The target is the molybdopterin synthase catalytic subunit from Actinomycetota.

Target sequence: MSAVKRAAVVDEPLDAASHSALVEGPGLGAVVTFCGVVRNHDQDRHVVRLDYEAHPTAETVLRRLVEDCLTRHPADAVAVSHRYGSLTVGDPAFVVAVSSAHRREAFDCAEAIVEVVKTELPMWKHQTFGDGTSEWVASA

Starting minibinder: MSPSEFILLIIAILLIAKKNGGNIDDAFSAIHRLMPKFMKEQKKKNGDKKKNEEIMSIFRKVMKEAYKIFTKQ

Every structure and every change in binding described here is a prediction, not a measurement.

The first candidate changes the binder's histidine 32 to leucine and tyrosine 67 to phenylalanine. His32 lies against the target's His55, Val61 and Pro122 and hydrogen-bonds to Thr57, while Tyr67 rests on His55, Pro56 and Thr57. On a quick pass, the pair is predicted to hurt binding relative to the starting design. The model cannot place this binder reliably. Both substitutions remove polar groups, and either could be responsible.

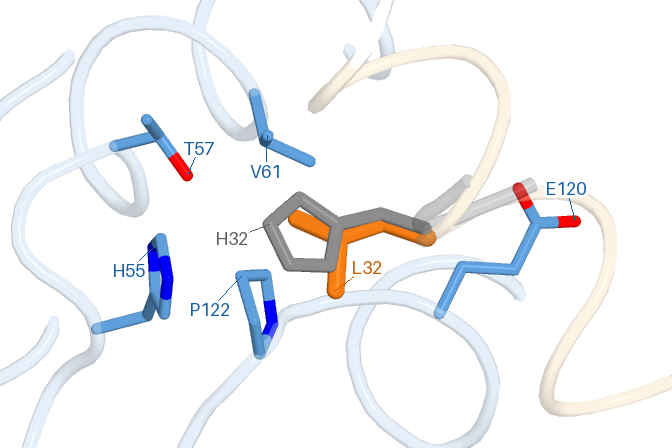
Histidine 32 to leucine near the target's His55, Thr57, Val61 and Pro122, with the old side chain gray, the new one orange and target residues blue. Here and below, any dashes link polar atoms that lie close in one sampled model; the description keeps to bonds found in a majority of the models.

Consider lysine 49 to arginine, in the binder's third helix, where the lysine only grazes the target's Gln43. It is predicted to leave binding much as it is. The arginine hydrogen-bonds to Gln43 and forms a salt bridge with Glu135, but it also lies against the positively charged Arg45, so attraction and repulsion may cancel.

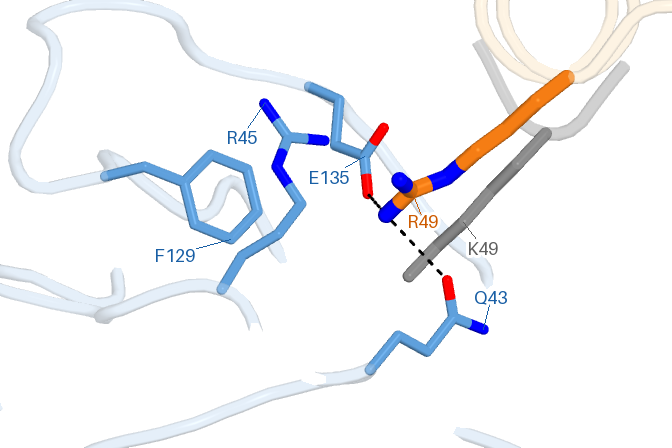
Lysine 49 to arginine, with the target's Gln43, Arg45, Phe129 and Glu135.

Aspartate 25 to phenylalanine replaces a residue of the binder's second helix that just reaches the target's Thr57. The modelled interaction is about as strong as before. The ring covers Thr57, Thr60 and Val61, but the binder shifts, and its His32 loses hold of His55 and Thr57. One set of contacts seems to be traded for another.

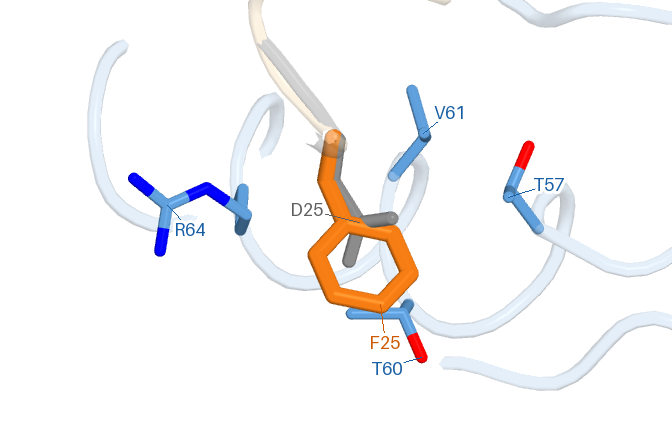
Aspartate 25 to phenylalanine, with the target's Thr57, Thr60, Val61 and Arg64.

The next candidate combines arginine 33 to glutamate with glutamate 53 to phenylalanine. The binder's Arg33 brushes the target's Glu120, and its Glu53 sits near the like-charged Glu135. The pair appears, in the prediction, to hurt binding, and no dependable arrangement emerges. An acid facing Glu120 may be repelled, or the ring may be too bulky for its site.

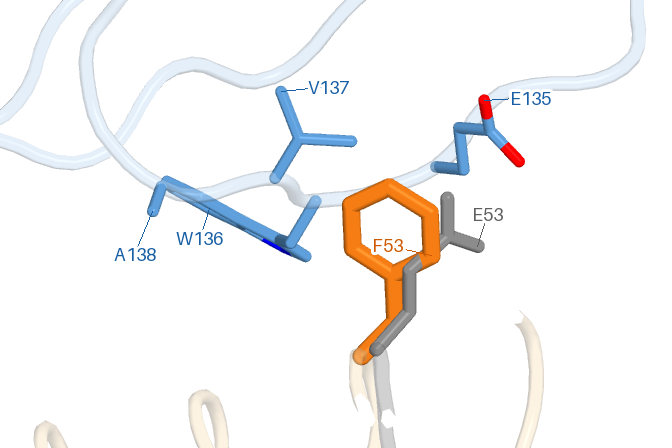
Glutamate 53 to phenylalanine, beside the target's Glu135, Trp136, Val137 and Ala138.

Now take phenylalanine 28 to glutamine together with histidine 32 to leucine. Both original rings meet the target's His55, and both contact Thr57. Binding is expected to worsen, and the binder's position becomes uncertain. Leu32 has now appeared in two weaker candidates, which casts suspicion on it, although losing the Phe28 ring could also be costly.

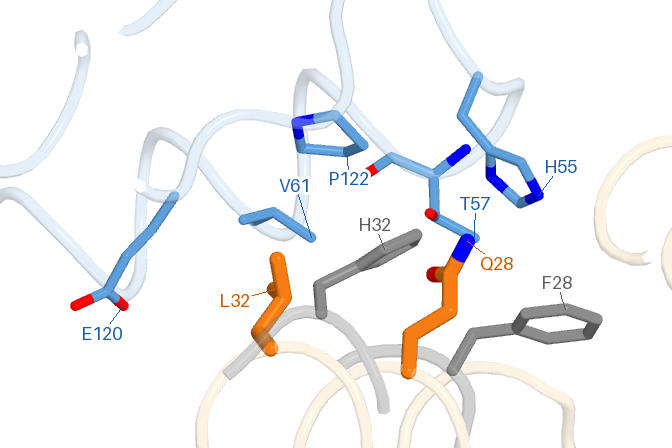
Phenylalanine 28 to glutamine and histidine 32 to leucine, with the target's His55, Thr57, Val61 and Pro122.

Phenylalanine 28 to tryptophan and arginine 33 to leucine alter the ring that lies on the target's His55 and Thr57 and the charge near its Glu120. With these substitutions, the computed interaction is undermined. No trustworthy complex is available to inspect, but a larger ring might crowd the site, and leucine offers nothing to an acidic neighbor.

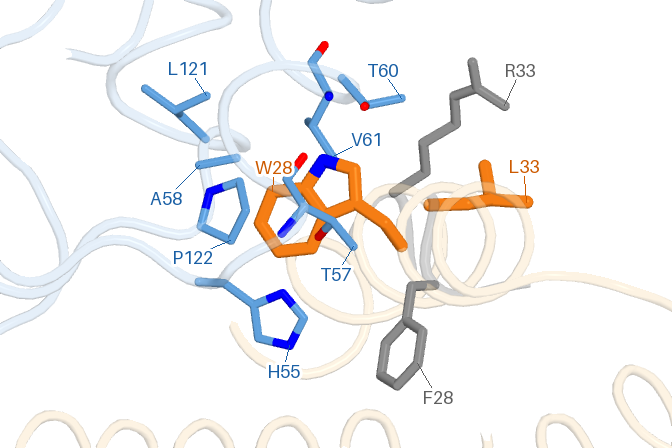
Phenylalanine 28 to tryptophan and arginine 33 to leucine, with target residues including His55, Thr57, Val61 and Pro122.

Aspartate 25 to asparagine comes paired with serine 29 to glutamate. The binder's Asp25 skims the target's Thr57, and Ser29 lightly meets Val61 and Arg64. The prediction is that binding suffers, with the docking left in doubt. Since position 25 accepts even phenylalanine, the likelier cause is a long, charged side chain beside Val61, though this is not tested alone.

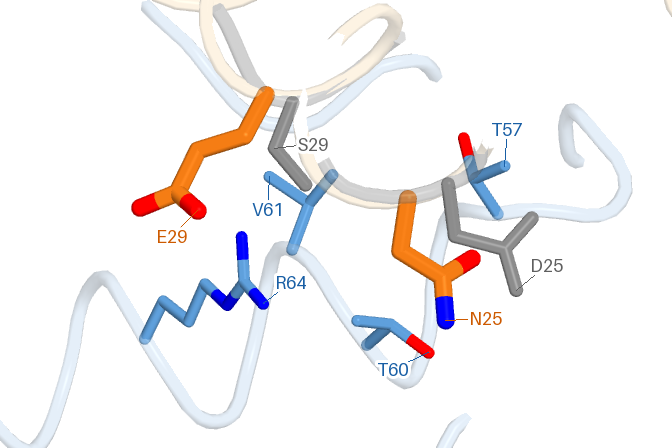
Aspartate 25 to asparagine and serine 29 to glutamate, with the target's Thr57, Thr60, Val61 and Arg64.

Consider the binder's glutamate 53 to methionine, which removes the negative charge near the target's Glu135. Predicted binding hardly moves. Methionine settles against Glu135, so relieving the repulsion is apparently not enough by itself. The starting design remains the running best.

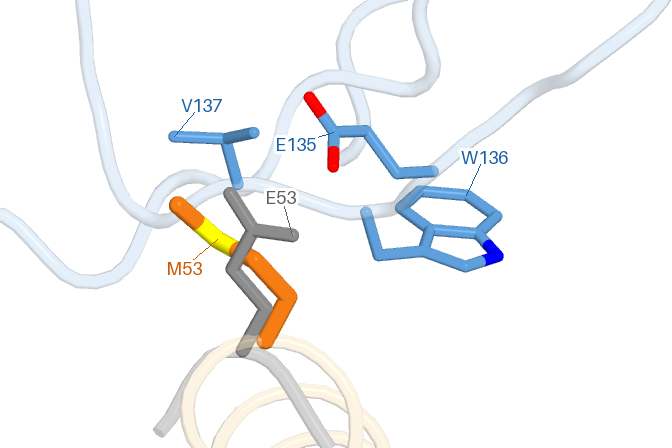
Glutamate 53 to methionine, with the target's Glu135, Trp136 and Val137.

Arginine 60 to methionine and methionine 63 to phenylalanine both fall in the binder's third helix. Arg60 forms a salt bridge with the target's Glu53 and lies on Trp124 and Trp136, while Met63 shares a backbone hydrogen bond with His55. The modelled interaction is weakened, and the binder finds no clear seat. Arginine suits a site that pairs an acid with aromatic rings, so its loss is a plausible cause, as is the added bulk at 63.

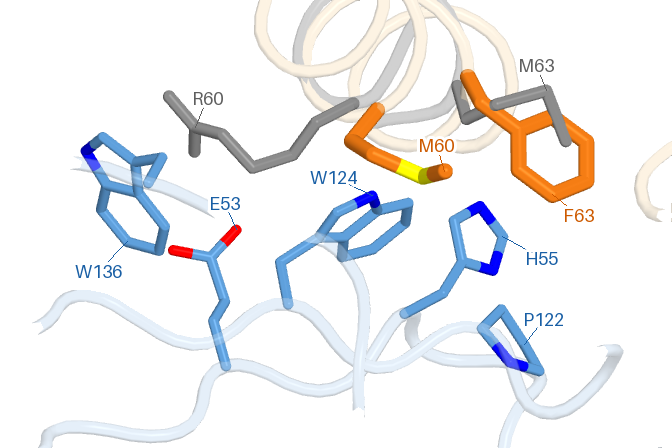
Arginine 60 to methionine and methionine 63 to phenylalanine, with the target's Glu53, His55, Trp124 and Trp136.

Another candidate changes the binder's glutamate 53 to serine and lysine 64 to methionine. The glutamate is the one near the target's Glu135, and the lysine lies along the target's own Glu53 in a salt bridge. Together they are predicted to help binding. Ser53 touches Glu135 and hydrogen-bonds to the backbone of Trp136, and Met64 spreads over Glu53, His55 and Pro56. The binder's Met56, Ser57 and Met63 also gain contact with Val137, Trp136 and Trp124, respectively. A closer fit seems to outweigh the lost salt bridge, though the credit cannot be divided. This becomes the running best.

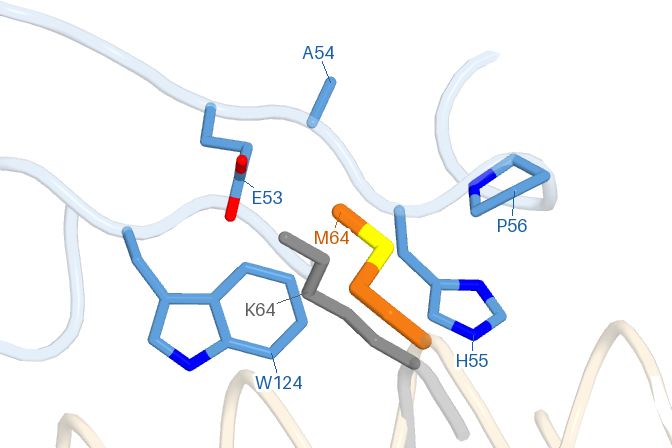
Lysine 64 to methionine, with the target's Glu53, Ala54, His55, Pro56 and Trp124.

Take next arginine 33 to glutamate with methionine 56 to glutamine. In the running best, Arg33 forms a salt bridge with the target's Glu120, and Met56 lies across Trp124, Trp136, Val137 and Ala138. Binding is expected to worsen sharply, and the model settles on no convincing complex. The charge reversal and the amide on a nonpolar patch are both likely liabilities.

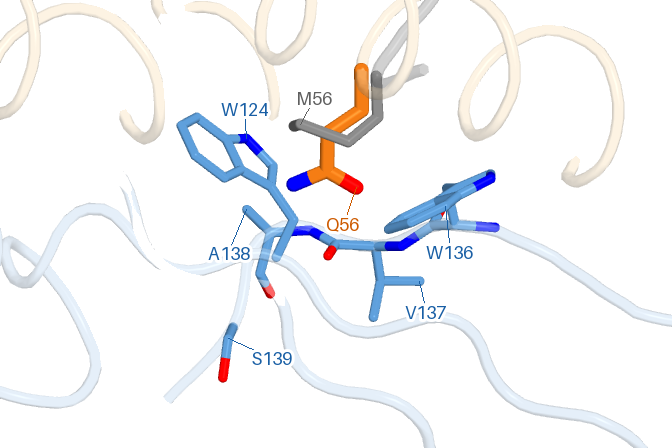
Methionine 56 to glutamine, with the target's Trp124, Trp136, Val137, Ala138 and Ser139.

Arginine 33 to tryptophan is joined by methionine 63 to arginine. The first removes the binder's partner for the target's Glu120, and the second replaces a residue that meets His55 and Trp124. Under these substitutions, the predicted interaction is severely undermined. The placement is unreliable, but losing a salt bridge or pushing a charge into a packed site could each account for it.

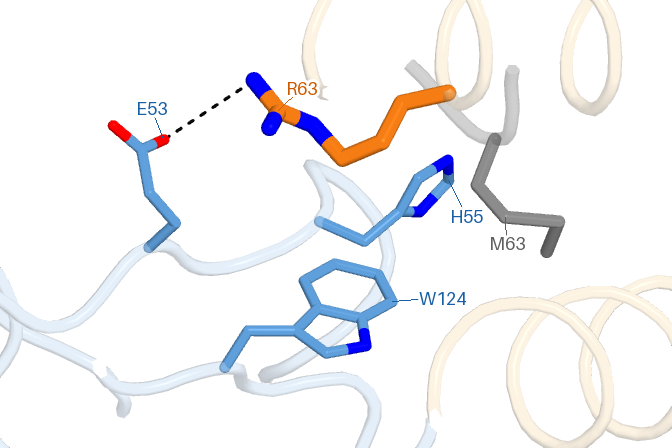
Methionine 63 to arginine, with the target's Glu53, His55 and Trp124.

Serine 53 to tyrosine and arginine 60 to leucine replace the binder residues that bond to the target's Trp136 backbone and Glu53, respectively. The pair is computed to hurt binding badly, leaving no credible binding mode. This echoes the earlier candidates with a ring at 53 or without Arg60, although neither change is ever made alone.

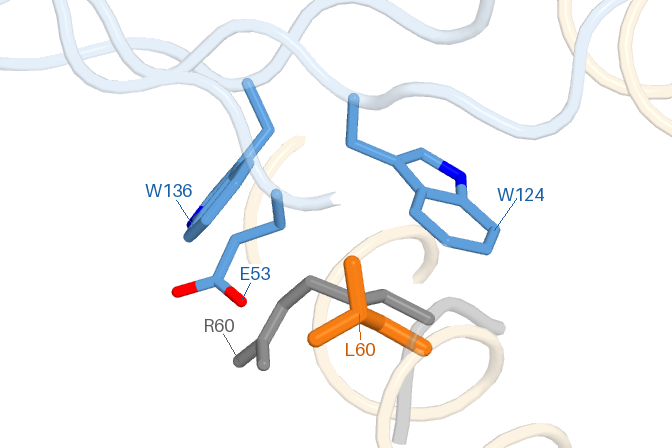
Arginine 60 to leucine, with the target's Glu53, Trp124 and Trp136.

Consider methionine 56 to threonine, at the binder position spanning the target's Trp124, Trp136, Val137 and Ala138. It is predicted to improve binding. Threonine keeps all of these except Trp124, while the binder's Asp26 and Ser29 lose their bonds to Arg64 and its Arg33 moves near that like charge. The contacts do not explain the gain, though a compact side chain may simply fit better. Thr56 joins the running best.

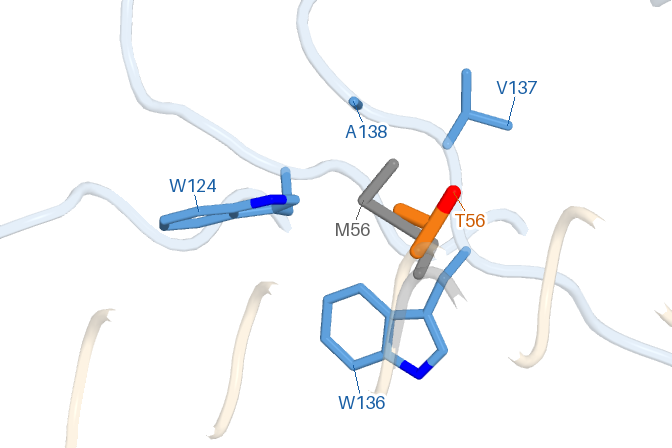
Methionine 56 to threonine, with the target's Trp124, Trp136, Val137 and Ala138.

Proline 36 to tyrosine is tried with lysine 49 to arginine. The binder's Pro36 now rests on the target's Thr119, while Lys49 bonds to Gln43 and Glu135 and sits near Arg45. With the two substitutions, the modelled interaction is reinforced. Tyr36 reaches Ser139 as well as Thr119, and Arg49 keeps the Gln43 hydrogen bond but lies against Glu135 without a salt bridge. Elsewhere, the binder's Asp26 regains Arg64 and Asp25 meets Thr57 and Thr60, while His32 leaves His55 and Thr57. Arg49 made little difference in the starting design, which points tentatively to the tyrosine's broader surface. Both are carried forward.

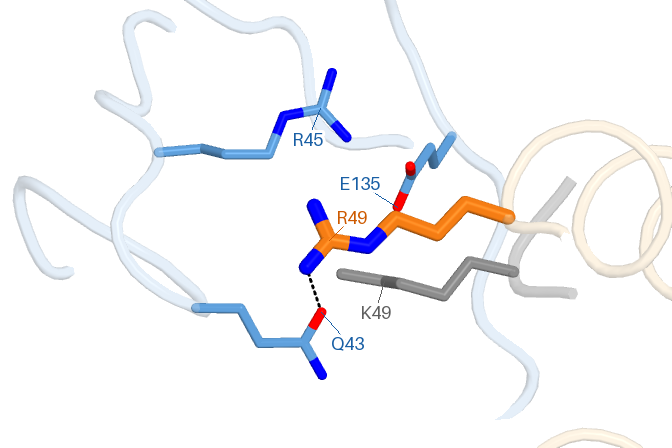
Lysine 49 to arginine, with the target's Gln43, Arg45 and Glu135.

Isoleucine 24 to alanine shortens a binder residue that has no lasting contact with the target. Binding is predicted to decline. Alanine only grazes the target's Thr57, and the binder's His32 loses Ala138. Direct contacts explain little, and the isoleucine may instead support the binder's own fold.

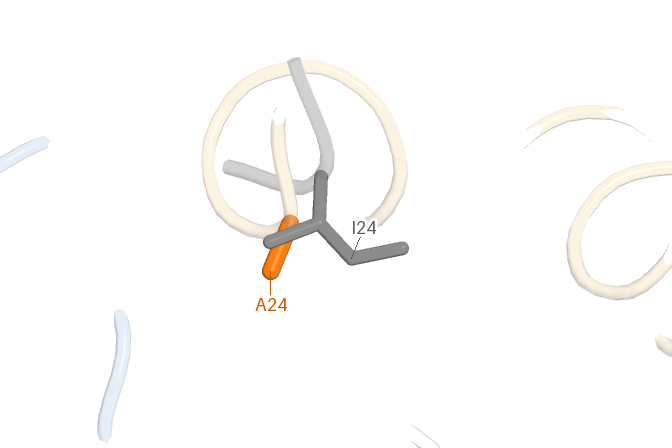
Isoleucine 24 to alanine, with no target residue near enough to be drawn.

Consider tyrosine 67 to histidine, where the binder's ring covers the target's His55, Pro56 and Thr57. Expected binding stays about level. Histidine keeps His55 and Pro56 while giving up Thr57, which suggests that a smaller ring does much the same job. The running best retains tyrosine.

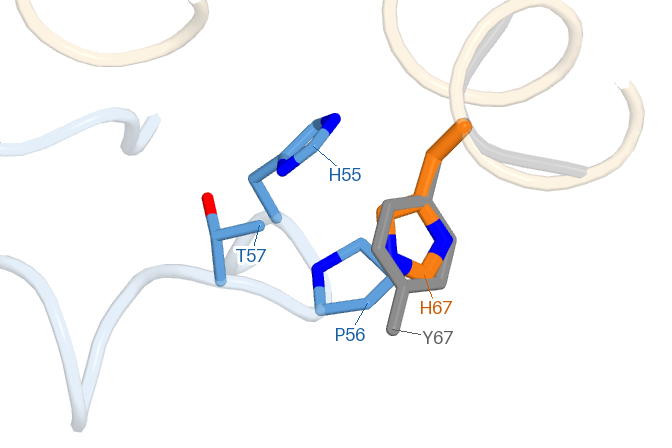
Tyrosine 67 to histidine, with the target's His55, Pro56 and Thr57.

The best design overall carries proline 36 to tyrosine, lysine 49 to arginine, glutamate 53 to serine, methionine 56 to threonine and lysine 64 to methionine. It is predicted to bind far better than the starting design, and its interface is modelled with confidence.

Final sequence: MSPSEFILLIIAILLIAKKNGGNIDDAFSAIHRLMYKFMKEQKKKNGDRKKNSEITSIFRKVMMEAYKIFTKQ

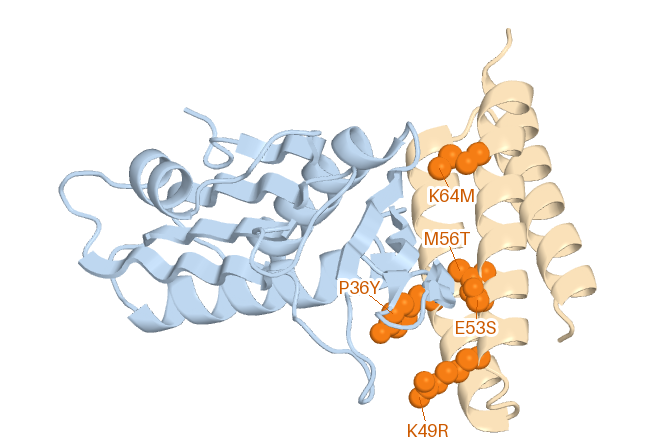
The final complex, with the target pale blue, the binder pale orange and the side chains that differ from the start as orange spheres.

The predictions favor a binder that covers the target's Trp124, its stretch from Glu135 to Ala138, and its loop at His55 and Pro56. On the binder's third helix, that means compact residues at 53 and 56, with Ser53 bonding to the Trp136 backbone. It also means an arginine at 60 to join the target's Glu53 and both tryptophans, flexible nonpolar side chains at 63 and 64, and a ring at 67.

On the second helix, the favored design keeps Phe28 on the target's His55 and Thr57, a small Ser29 on Val61, and His32 against the segment from Glu120 to Pro122, where it hydrogen-bonds to the Leu121 backbone. The binder's Asp26 and Arg33 complement the target's Arg64 and Glu120, Tyr36 reaches Thr119 and Ser139, and Ile24 is worth keeping despite making no steady contact. Positions 25 and 49 appear more forgiving.

The predictions argue against replacing the binder's Phe28, His32, Arg33, Arg60 or Met63, and against a large ring at 53, a glutamate at 29 or a glutamine at 56. These cautions all come from paired substitutions, so each is less certain than the outcome of its pair.